# Minibinder substitutions against a Rieske 2Fe-2S domain protein

The target was a Rieske 2Fe-2S domain-containing protein from Crocinitomicaceae.

Target sequence: MKTKWVRFFSSEEELLETLGKRNSLCLELNGKNLILLRNEDQFHLIKDKCPHQGLSMKEAKCEGNYVVCPFHQYRFSLETGRGHGLYLDHYPIEFREDGVFAGFEYFSIF

Starting binder sequence: NPEYEYYEVIAEVYDKNGNLVQRYVYPVDHPDPEVENVPFRIYFDDGSVYEIHFFRRRRKKKLSQ

In silico complex, binder last:
């Protein structure tokens, strides 16, 4: 299992400017429909579809270290993706000197 | 005069009609060659959609010392 790092902003400044005063933003990144979330001073990248019934997480709110699905109030850990026996896909973000990157795992034989 | 090389990362933002609406240029000291620079899209609530493309280019500059 390897991680592919995909640039989606050229800097933290660009990310903040694009997000503006919003706490979430819908993206299509690396072939996936994702939500960029801001929770206080931290950022998270989660799958758009809630694992419960596949409804959109674009209006989900953060409560502590959890994101809460707006339809049935299922709570998923922003650290692990786990909640209610289910798993919400989430992706790491790295703030590097040369950009902002999202990590995507893939299978590699070599 | 001696010269040095540096890299720039360029982000170009296109609207849904393919028009370039914004361009960012950032110098980069130590680019990671294994990073993927693939286009992605941002969707806003007003229905607007933007596609962002990234390029990396090498530049030369004289040492002005």
């Amino acid at each position: 299992m390897k991680t592919k790092w995909v640039r989606f902003f050229s800097s933290e400044e660009e990310l903040l400017e694009t997000l503006g005063k919003r706490n979430s933003l819908c993206l299509e990144l690396n072939g996936k429909n994702l939500i960029l979330l801001r929770n206080e001073d931290q950022f998270h990248l989660i799958k758009d579809k809630c694992p419960h019934q596949g409804l959109s997480m674009k209006e989900a709110k953060c409560e502590g270290n959890y994101v809460v699905c707006p339809f049935h109030q299922y709570r998923f850990s922003l650290e692990t993706g786990r909640g209610h026996g289910l798993y919400l896909d989430h992706y790491p973000i790295e703030f590097r000197e040369d950009g902002v990157f999202a990590g995507f795992e893939y299978f590699s034989i070599f | 005069n001696p010269e040095y090389e540096y890299y720039e990362v360029i982000a170009e933002v296109y609207d849904k009609n393919g028009n370039l609406v914004q361009r960012y240029v950032y110098p980069v000291d130590h680019p990671d060659p294994e990073v993927e620079n693939v286009p992605f899209r941002i969707y806003f609530d007003d229905g607007s959609v933007y596609e962002i493309h990234f390029f990396r280019r090498r530049r030369k500059k004289k040492l002005s010392q």

However plausible they look, the structures and binding effects described here were computed, not measured.

## P31Y

The first candidate replaced the binder's loop residue Pro31, which only grazed target Asp98. Relative to the starting design, predicted affinity was raised, and this candidate became the incumbent.

Tyr31 lay lightly against target Arg7 as well as Asp98. A larger side chain may have covered more of this polar patch, but such faint contacts did not clearly explain the gain.

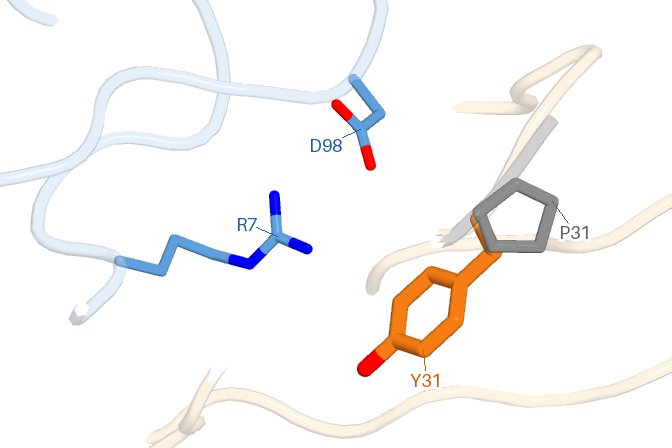
P31Y near target Arg7 and Asp98, with the old side chain in gray, the new one in orange and target residues in blue. Throughout, dashed lines are the polar contacts of just the one model drawn; some don't hold up in repeat predictions, and the text doesn't count them.

## A11Q

Ala11, on the binder's first strand, made only glancing contact with target Ser10. The predicted outcome of A11Q for engagement of the target was a large improvement, and the substitution was carried forward.

Gln11 formed a hydrogen bond with Glu14 on a target helix. Its length and amide group probably let it reach a carboxylate that alanine could neither reach nor bond with. Elsewhere, binder Tyr26 settled against target Arg7 and binder Glu34 gained a backbone hydrogen bond with target Trp5, while binder Phe54 lost touch with target Phe9.

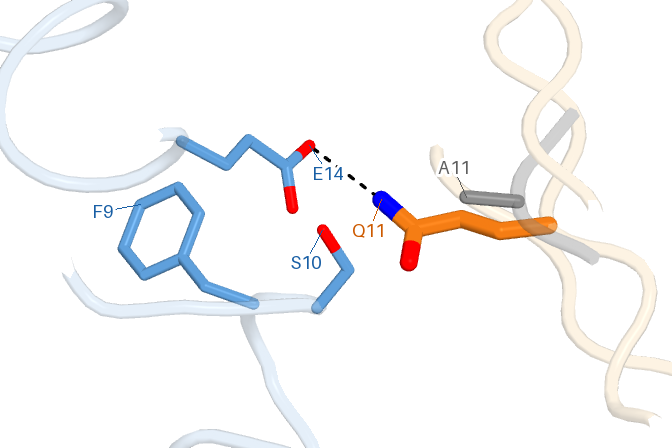
A11Q with target Phe9, Ser10 and Glu14.

## F40V and F54W

Phe40, on the binder's third strand, rested against target Phe8 and Leu29, and Phe54, on the fourth, against target Arg7 and Phe8. Together, F40V and F54W seemed to enhance modelled affinity, and both joined the incumbent.

Val40 kept the same partners despite being smaller. Trp54 spread across the target from Arg7 to Ser10 and hydrogen-bonded to the Arg7 backbone, which an indole NH can do and a phenyl ring cannot. Binder Tyr24 met target Ser10, and binder Tyr26 formed hydrogen bonds with target Arg7 and the Asp98 backbone, while binder Glu36 and Asn37 lost theirs to Arg7. The broader ring was a plausible source of the gain, but neither substitution was tested alone.

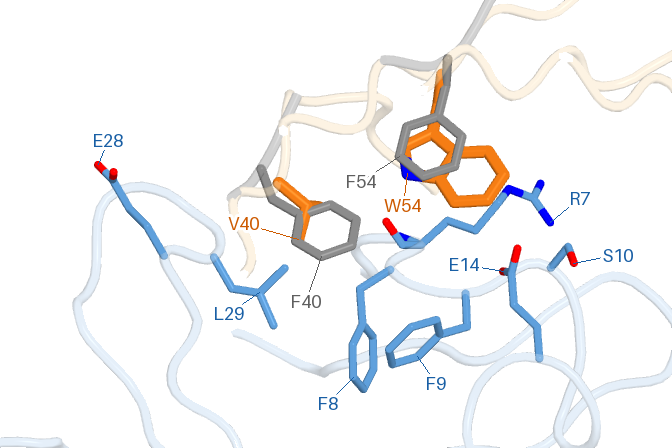
F40V and F54W with target Arg7, Phe8, Phe9, Ser10 and Leu29.

## V9W

Val9, on the binder's first strand, lay against target Arg7. With V9W in place, predicted binding fell sharply, so valine stayed.

Trp9 still touched Arg7, and binder Asn37 regained its hydrogen bond to that residue. However, binder Tyr26 lost its bonds to target Arg7 and Asp98, and binder Tyr24 left target Ser10. The bulky ring probably crowded neighbours that were already well placed.

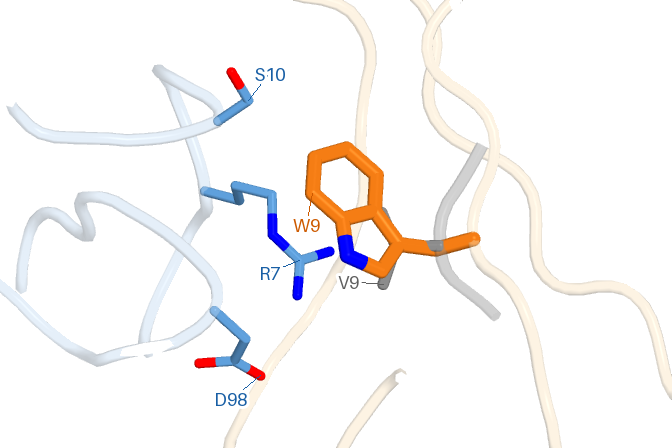
V9W with target Arg7, Ser10 and Asp98.

## E36R

The binder's loop residue Glu36 formed a salt bridge with target Lys4 and a backbone hydrogen bond with target Trp5. Relative to the incumbent, E36R neither raised nor lowered predicted affinity appreciably, and it was not adopted.

Arg36 gave up the salt bridge but kept the backbone bond and still lay along Lys4. Binder Glu34 added a hydrogen bond to target Tyr106. Tolerance of a charge reversal suggested that the salt bridge contributed little, or that the new bond made up for it.

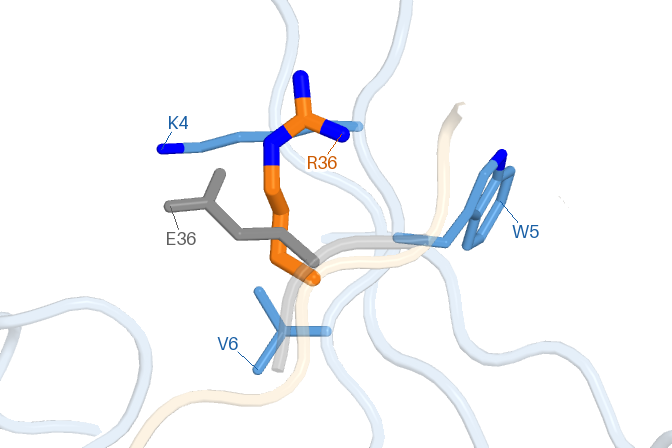
E36R with target Lys4, Trp5 and Val6.

## Y43R and F44L

On the binder's third strand, Tyr43 paired backbone to backbone with target Cys26, covered Cys26 and Leu27, and hydrogen-bonded to Glu28. Binder Phe44 touched target Thr18, Arg22 and Leu25. The computed outcome of Y43R with F44L was a loss of engagement, and the incumbent stood.

Arg43 kept its contacts with Cys26 but lost Leu27 and Glu28, and Leu44 no longer reached Thr18. Binder Asp45 gained a salt bridge with target Arg22, apparently too little to offset the reduced packing. This candidate could not show which substitution was responsible.

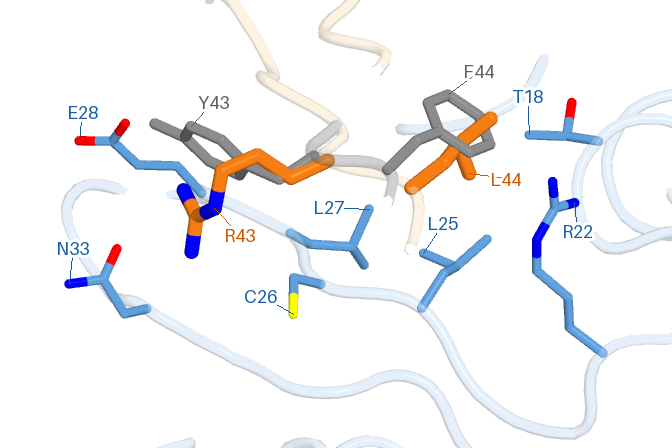
Y43R and F44L with target Thr18, Arg22, Leu25, Cys26, Leu27 and Glu28.

## E5P

Glu5, on the binder's first strand, had no lasting contact with the target. E5P seemed to leave predicted affinity intact and was not carried forward.

Pro5 was equally uninvolved. Proline often disrupts strands because it lacks a backbone NH, but any such effect near the binder's N terminus apparently did not reach the interface.

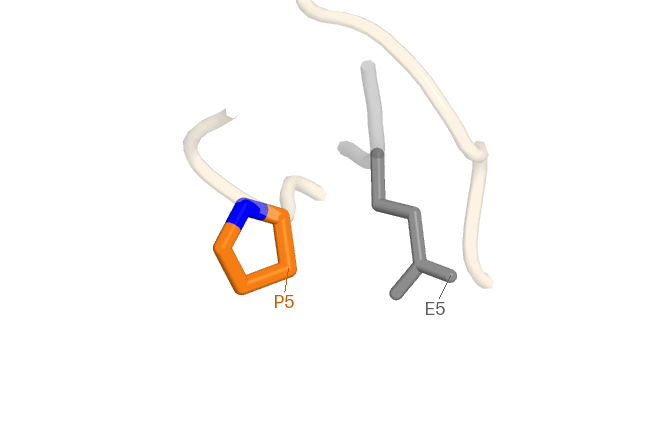
E5P, with no target residue close enough to be drawn.

## Q11L and Y24M

Binder Gln11 hydrogen-bonded to target Glu14, and Tyr24, on the binder's second strand, leaned on target Ser10. With Q11L and Y24M in place, modelled binding fell steeply, and both were discarded.

Leu11 only brushed Glu14, having no polar group to offer it, and Met24 made no persistent contact. Binder Tyr26 traded its hydrogen bonds with target Arg7 and Asp98 for bonds with Ser10 and Glu14. Binder Val9 left target Arg7, while binder His30 met Asp98. Losing the glutamine's bond probably contributed, but its effect could not be separated from that of Y24M.

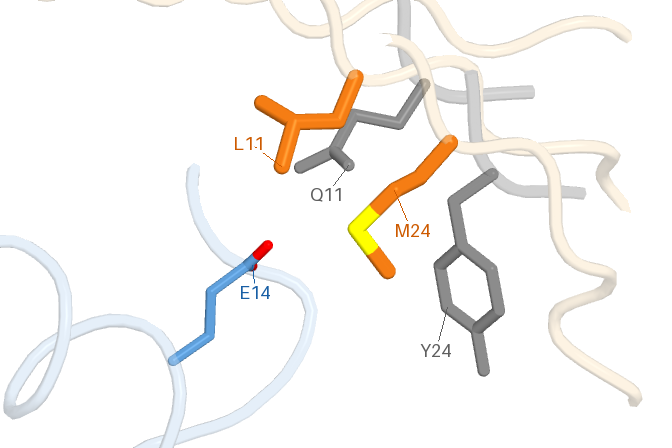
Q11L and Y24M near target Glu14, with the old binder overlaid on the new pose.

## Y26K and W54Q

Tyr26, on the binder's second strand, touched target Ser10 and Asp98 and hydrogen-bonded to Arg7 and the Asp98 backbone. Binder Trp54 covered target Arg7 through Ser10. Relative to the incumbent, Y26K with W54Q greatly lowered predicted affinity, and neither was kept.

Lys26 made only a hydrogen bond to the backbone of target Glu97. Gln54 touched target Phe8 and Phe9 and bonded to the Phe8 backbone, but lost Arg7 and Ser10. Binder Val9 and Gln11 picked up target Ser10, and binder Ile52 met Phe9. Flexible polar chains were probably poor replacements for broad, rigid rings, although the share of each substitution was unknown.

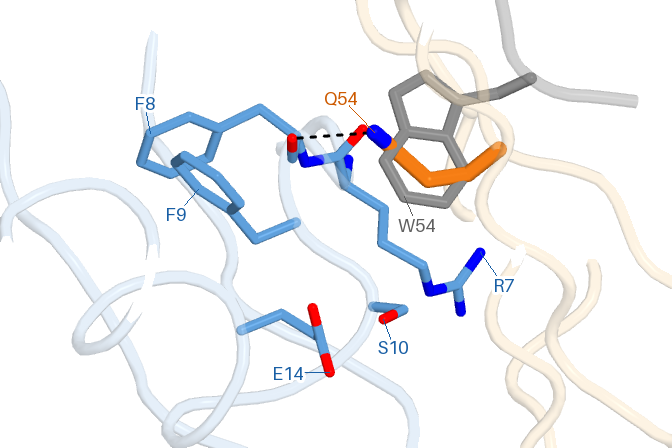
W54Q with target Arg7, Phe8, Phe9 and Ser10.

## I42K

Ile42, on the binder's third strand, nestled among target Phe9, Leu25 and Leu27. The predicted outcome of I42K for engagement was a large loss, and isoleucine was retained.

This candidate could not be placed reliably on the target, so no new contacts could be assigned. The likely cause was the cost of burying a charge among hydrophobic side chains that offered it no partner.

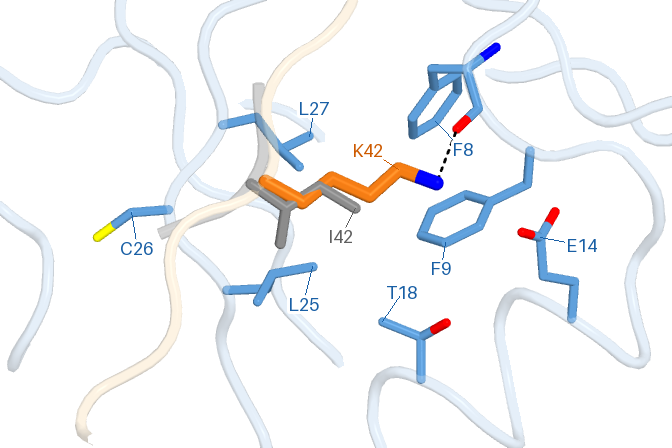
I42K with target Phe9, Leu25 and Leu27.

## E34D and W54F

The binder's loop residue Glu34 made a backbone hydrogen bond with target Trp5, while binder Trp54 spanned target Arg7 to Ser10 and bonded to the Arg7 backbone. E34D with W54F seemed to diminish computed affinity, leaving the incumbent unchanged.

Asp34 preserved the backbone bond. Phe54 touched only Arg7 and Phe8 and made no hydrogen bond. Binder Val9 also lost target Arg7, binder Tyr24 lost Ser10, and binder Tyr26 lost its bond to Arg7. This partly reversed the changes seen when tryptophan was introduced, pointing toward position 54, though a contribution from E34D could not be excluded.

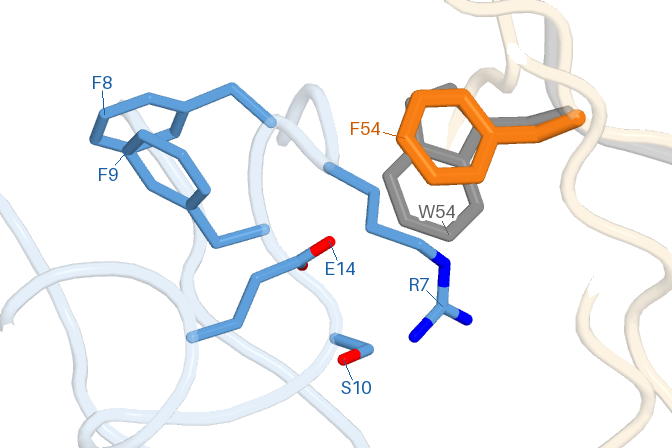
W54F with target Arg7, Phe8, Phe9 and Ser10.

## V28A

Val28, on the binder's second strand, sat against target Asp98. With V28A in place, predicted binding stayed about level, and the incumbent kept valine.

Ala28 still reached Asp98, and hydrogen bonds appeared from binder Glu34 to target Tyr106 and from binder Asn37 to target Arg7. Valine's extra methyl groups probably added little beside a charged loop residue.

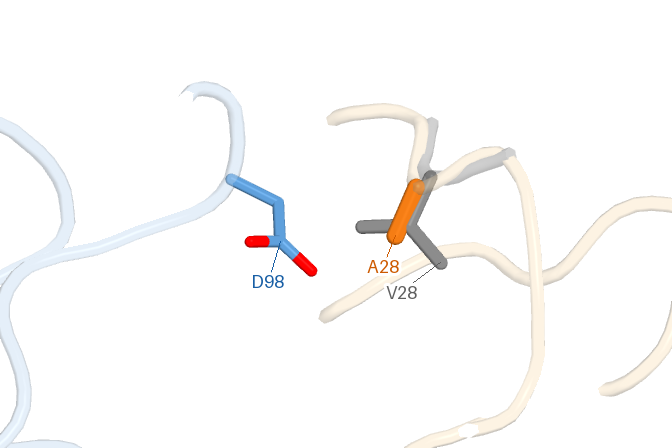
V28A with target Asp98.

## V35A and Y43V

The binder's loop residue Val35 touched target Phe101, and binder Tyr43 lay across target Cys26 and Leu27 while bonding to Glu28. Relative to the incumbent, V35A with Y43V lowered modelled affinity, and the pair was dropped.

Ala35 remained against Phe101, whereas Val43 kept only the backbone hydrogen bond with Cys26. Binder Glu36 gained contacts with target Val6 and Arg7, and binder Glu34 lost its bond to Trp5. Valine suits a strand but seemed too short to do the tyrosine's work, although V35A may have shared in the loss.

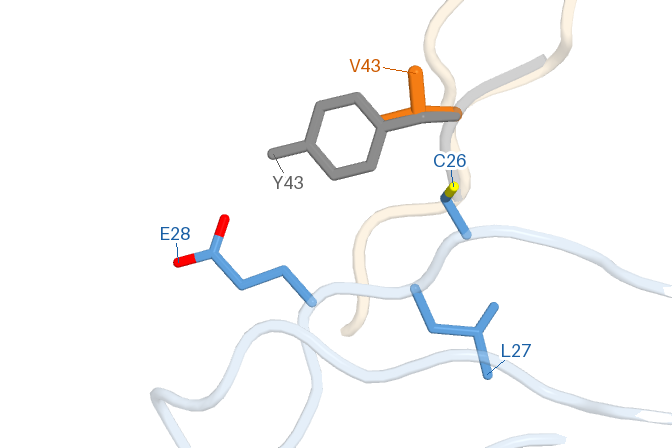
Y43V with target Cys26, Leu27 and Glu28.

## Y26E

Binder Tyr26 linked target Arg7, Ser10 and Asp98. The computed outcome of Y26E for engagement was a severe loss, so tyrosine remained.

Glu26 found no stable partner, and binder Val9, Tyr24 and Val28 also lost their target contacts. In the shifted pose, binder Tyr50 reached target Glu14 and Thr18, and binder Asp32 came close to the like-charged target Asp98. A carboxylate might have paired with Arg7, but it lacked the ring and may have been repelled by Asp98. Since lysine had also failed to reproduce the contacts, tyrosine's shape and hydroxyl probably mattered more here than charge.

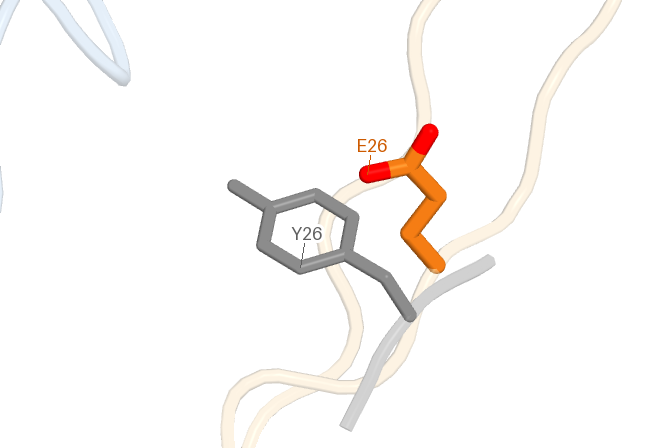
Y26E, with the old binder overlaid on the new pose and no target residue near enough to be drawn.

## Y43R

This candidate changed only binder Tyr43, which engaged target Cys26, Leu27 and Glu28. Y43R seemed to diminish predicted affinity greatly and was rejected.

Arg43 hardly touched Cys26, lost the backbone pairing and formed no salt bridge with Glu28. Farther off, binder contacts around target Arg7 and Ser10 rearranged. The tyrosine ring probably helped hold the paired strands together, consistent with the predicted losses of both earlier candidates that replaced it. The milder loss with F44L present may have reflected the backbone bond and Asp45 salt bridge seen in that binder.

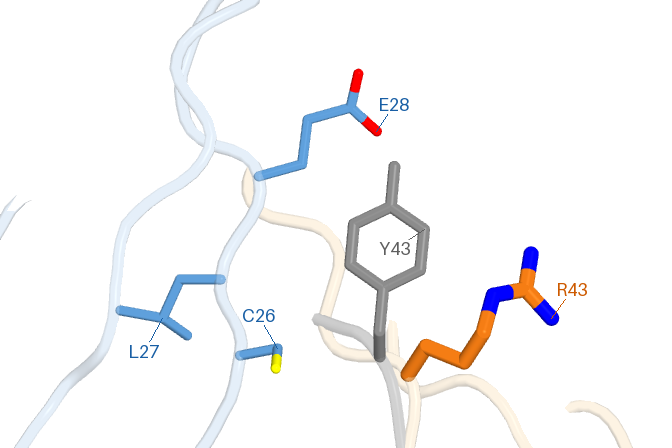
Y43R with target Cys26, Leu27 and Glu28.

## V40T

Binder Val40 rested against target Phe8 and Leu29. With V40T in place, modelled binding stayed roughly level, and valine was kept.

Thr40 held the same contacts. Threonine has nearly the shape of valine, and the site evidently had room for its hydroxyl. Phenylalanine had also touched the same partners, suggesting a fairly permissive position.

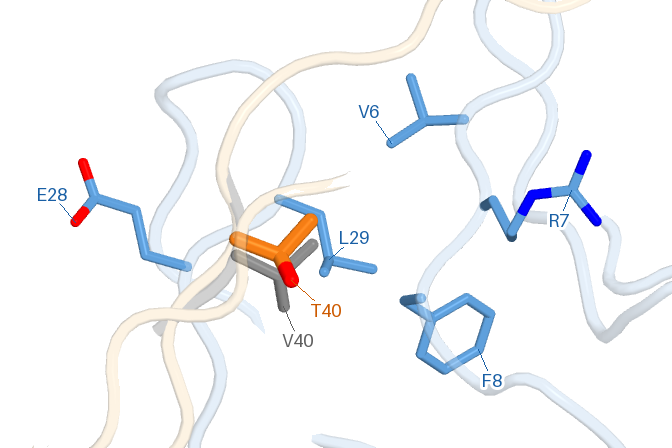
V40T with target Val6, Arg7, Phe8, Glu28 and Leu29.

## Q11N

Binder Gln11 hydrogen-bonded to target Glu14. Relative to the incumbent, Q11N lowered predicted affinity and was not taken up.

Asn11 only skimmed Glu14, and binder Tyr24 lost target Ser10. Asparagine carries the same amide on a chain one carbon shorter. Taken with the alanine and leucine variants, this suggested that the position needed both reach and a hydrogen-bond donor.

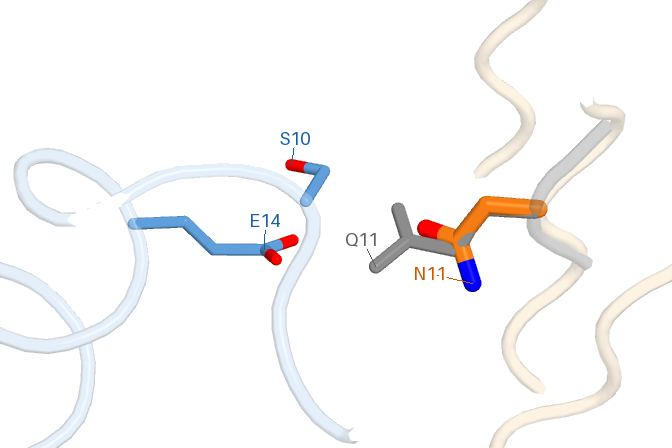
Q11N with target Ser10 and Glu14.

## The final design

The best design carried A11Q, P31Y, F40V and F54W. It was predicted to bind far better than the starting design, and its interface was modelled with confidence.

Final binder sequence: NPEYEYYEVIQEVYDKNGNLVQRYVYPVDHYDPEVENVPVRIYFDDGSVYEIHWFRRRRKKKLSQ

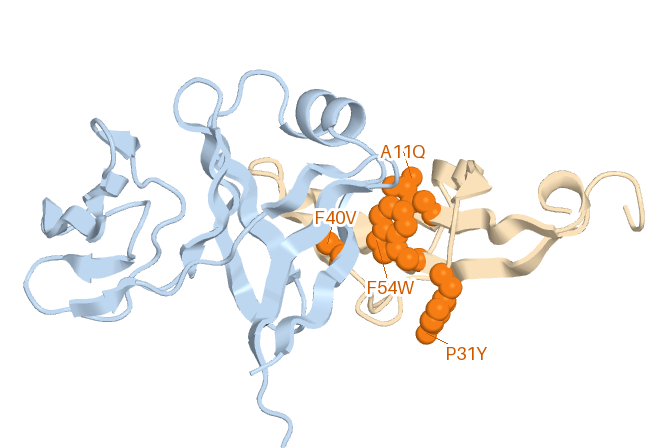
The final complex, with the target in pale blue, the binder in pale orange and the side chains that differ from the start as orange spheres.

## What the target wants from a binder

The predictions favored a binder strand paired with target Cys26 and Glu28 through the backbones of binder positions 43 and 41. They called for a hydrophobic residue at 42, facing target Phe9, Leu25 and Leu27, and for tyrosine at 43. Binder Arg41 and Phe44 flanked these positions in the best design but were never varied alone.

Around target Arg7 to Glu14, the predictions favored glutamine at binder position 11, tyrosine at 26 and a compact side chain at 9. Tryptophan at 54 also appeared preferred, though it was only ever tested alongside other substitutions. Tyrosine at 31 helped for reasons that remained unclear. Binder positions 5, 28, 36 and 40 tolerated the single substitutions tried.

The predictions argued against a charge at binder position 42, extra bulk at 9, a shorter or nonpolar side chain at 11, and exchanging the tyrosines at 26 or 43 for charged residues, even where an opposite charge lay nearby on the target.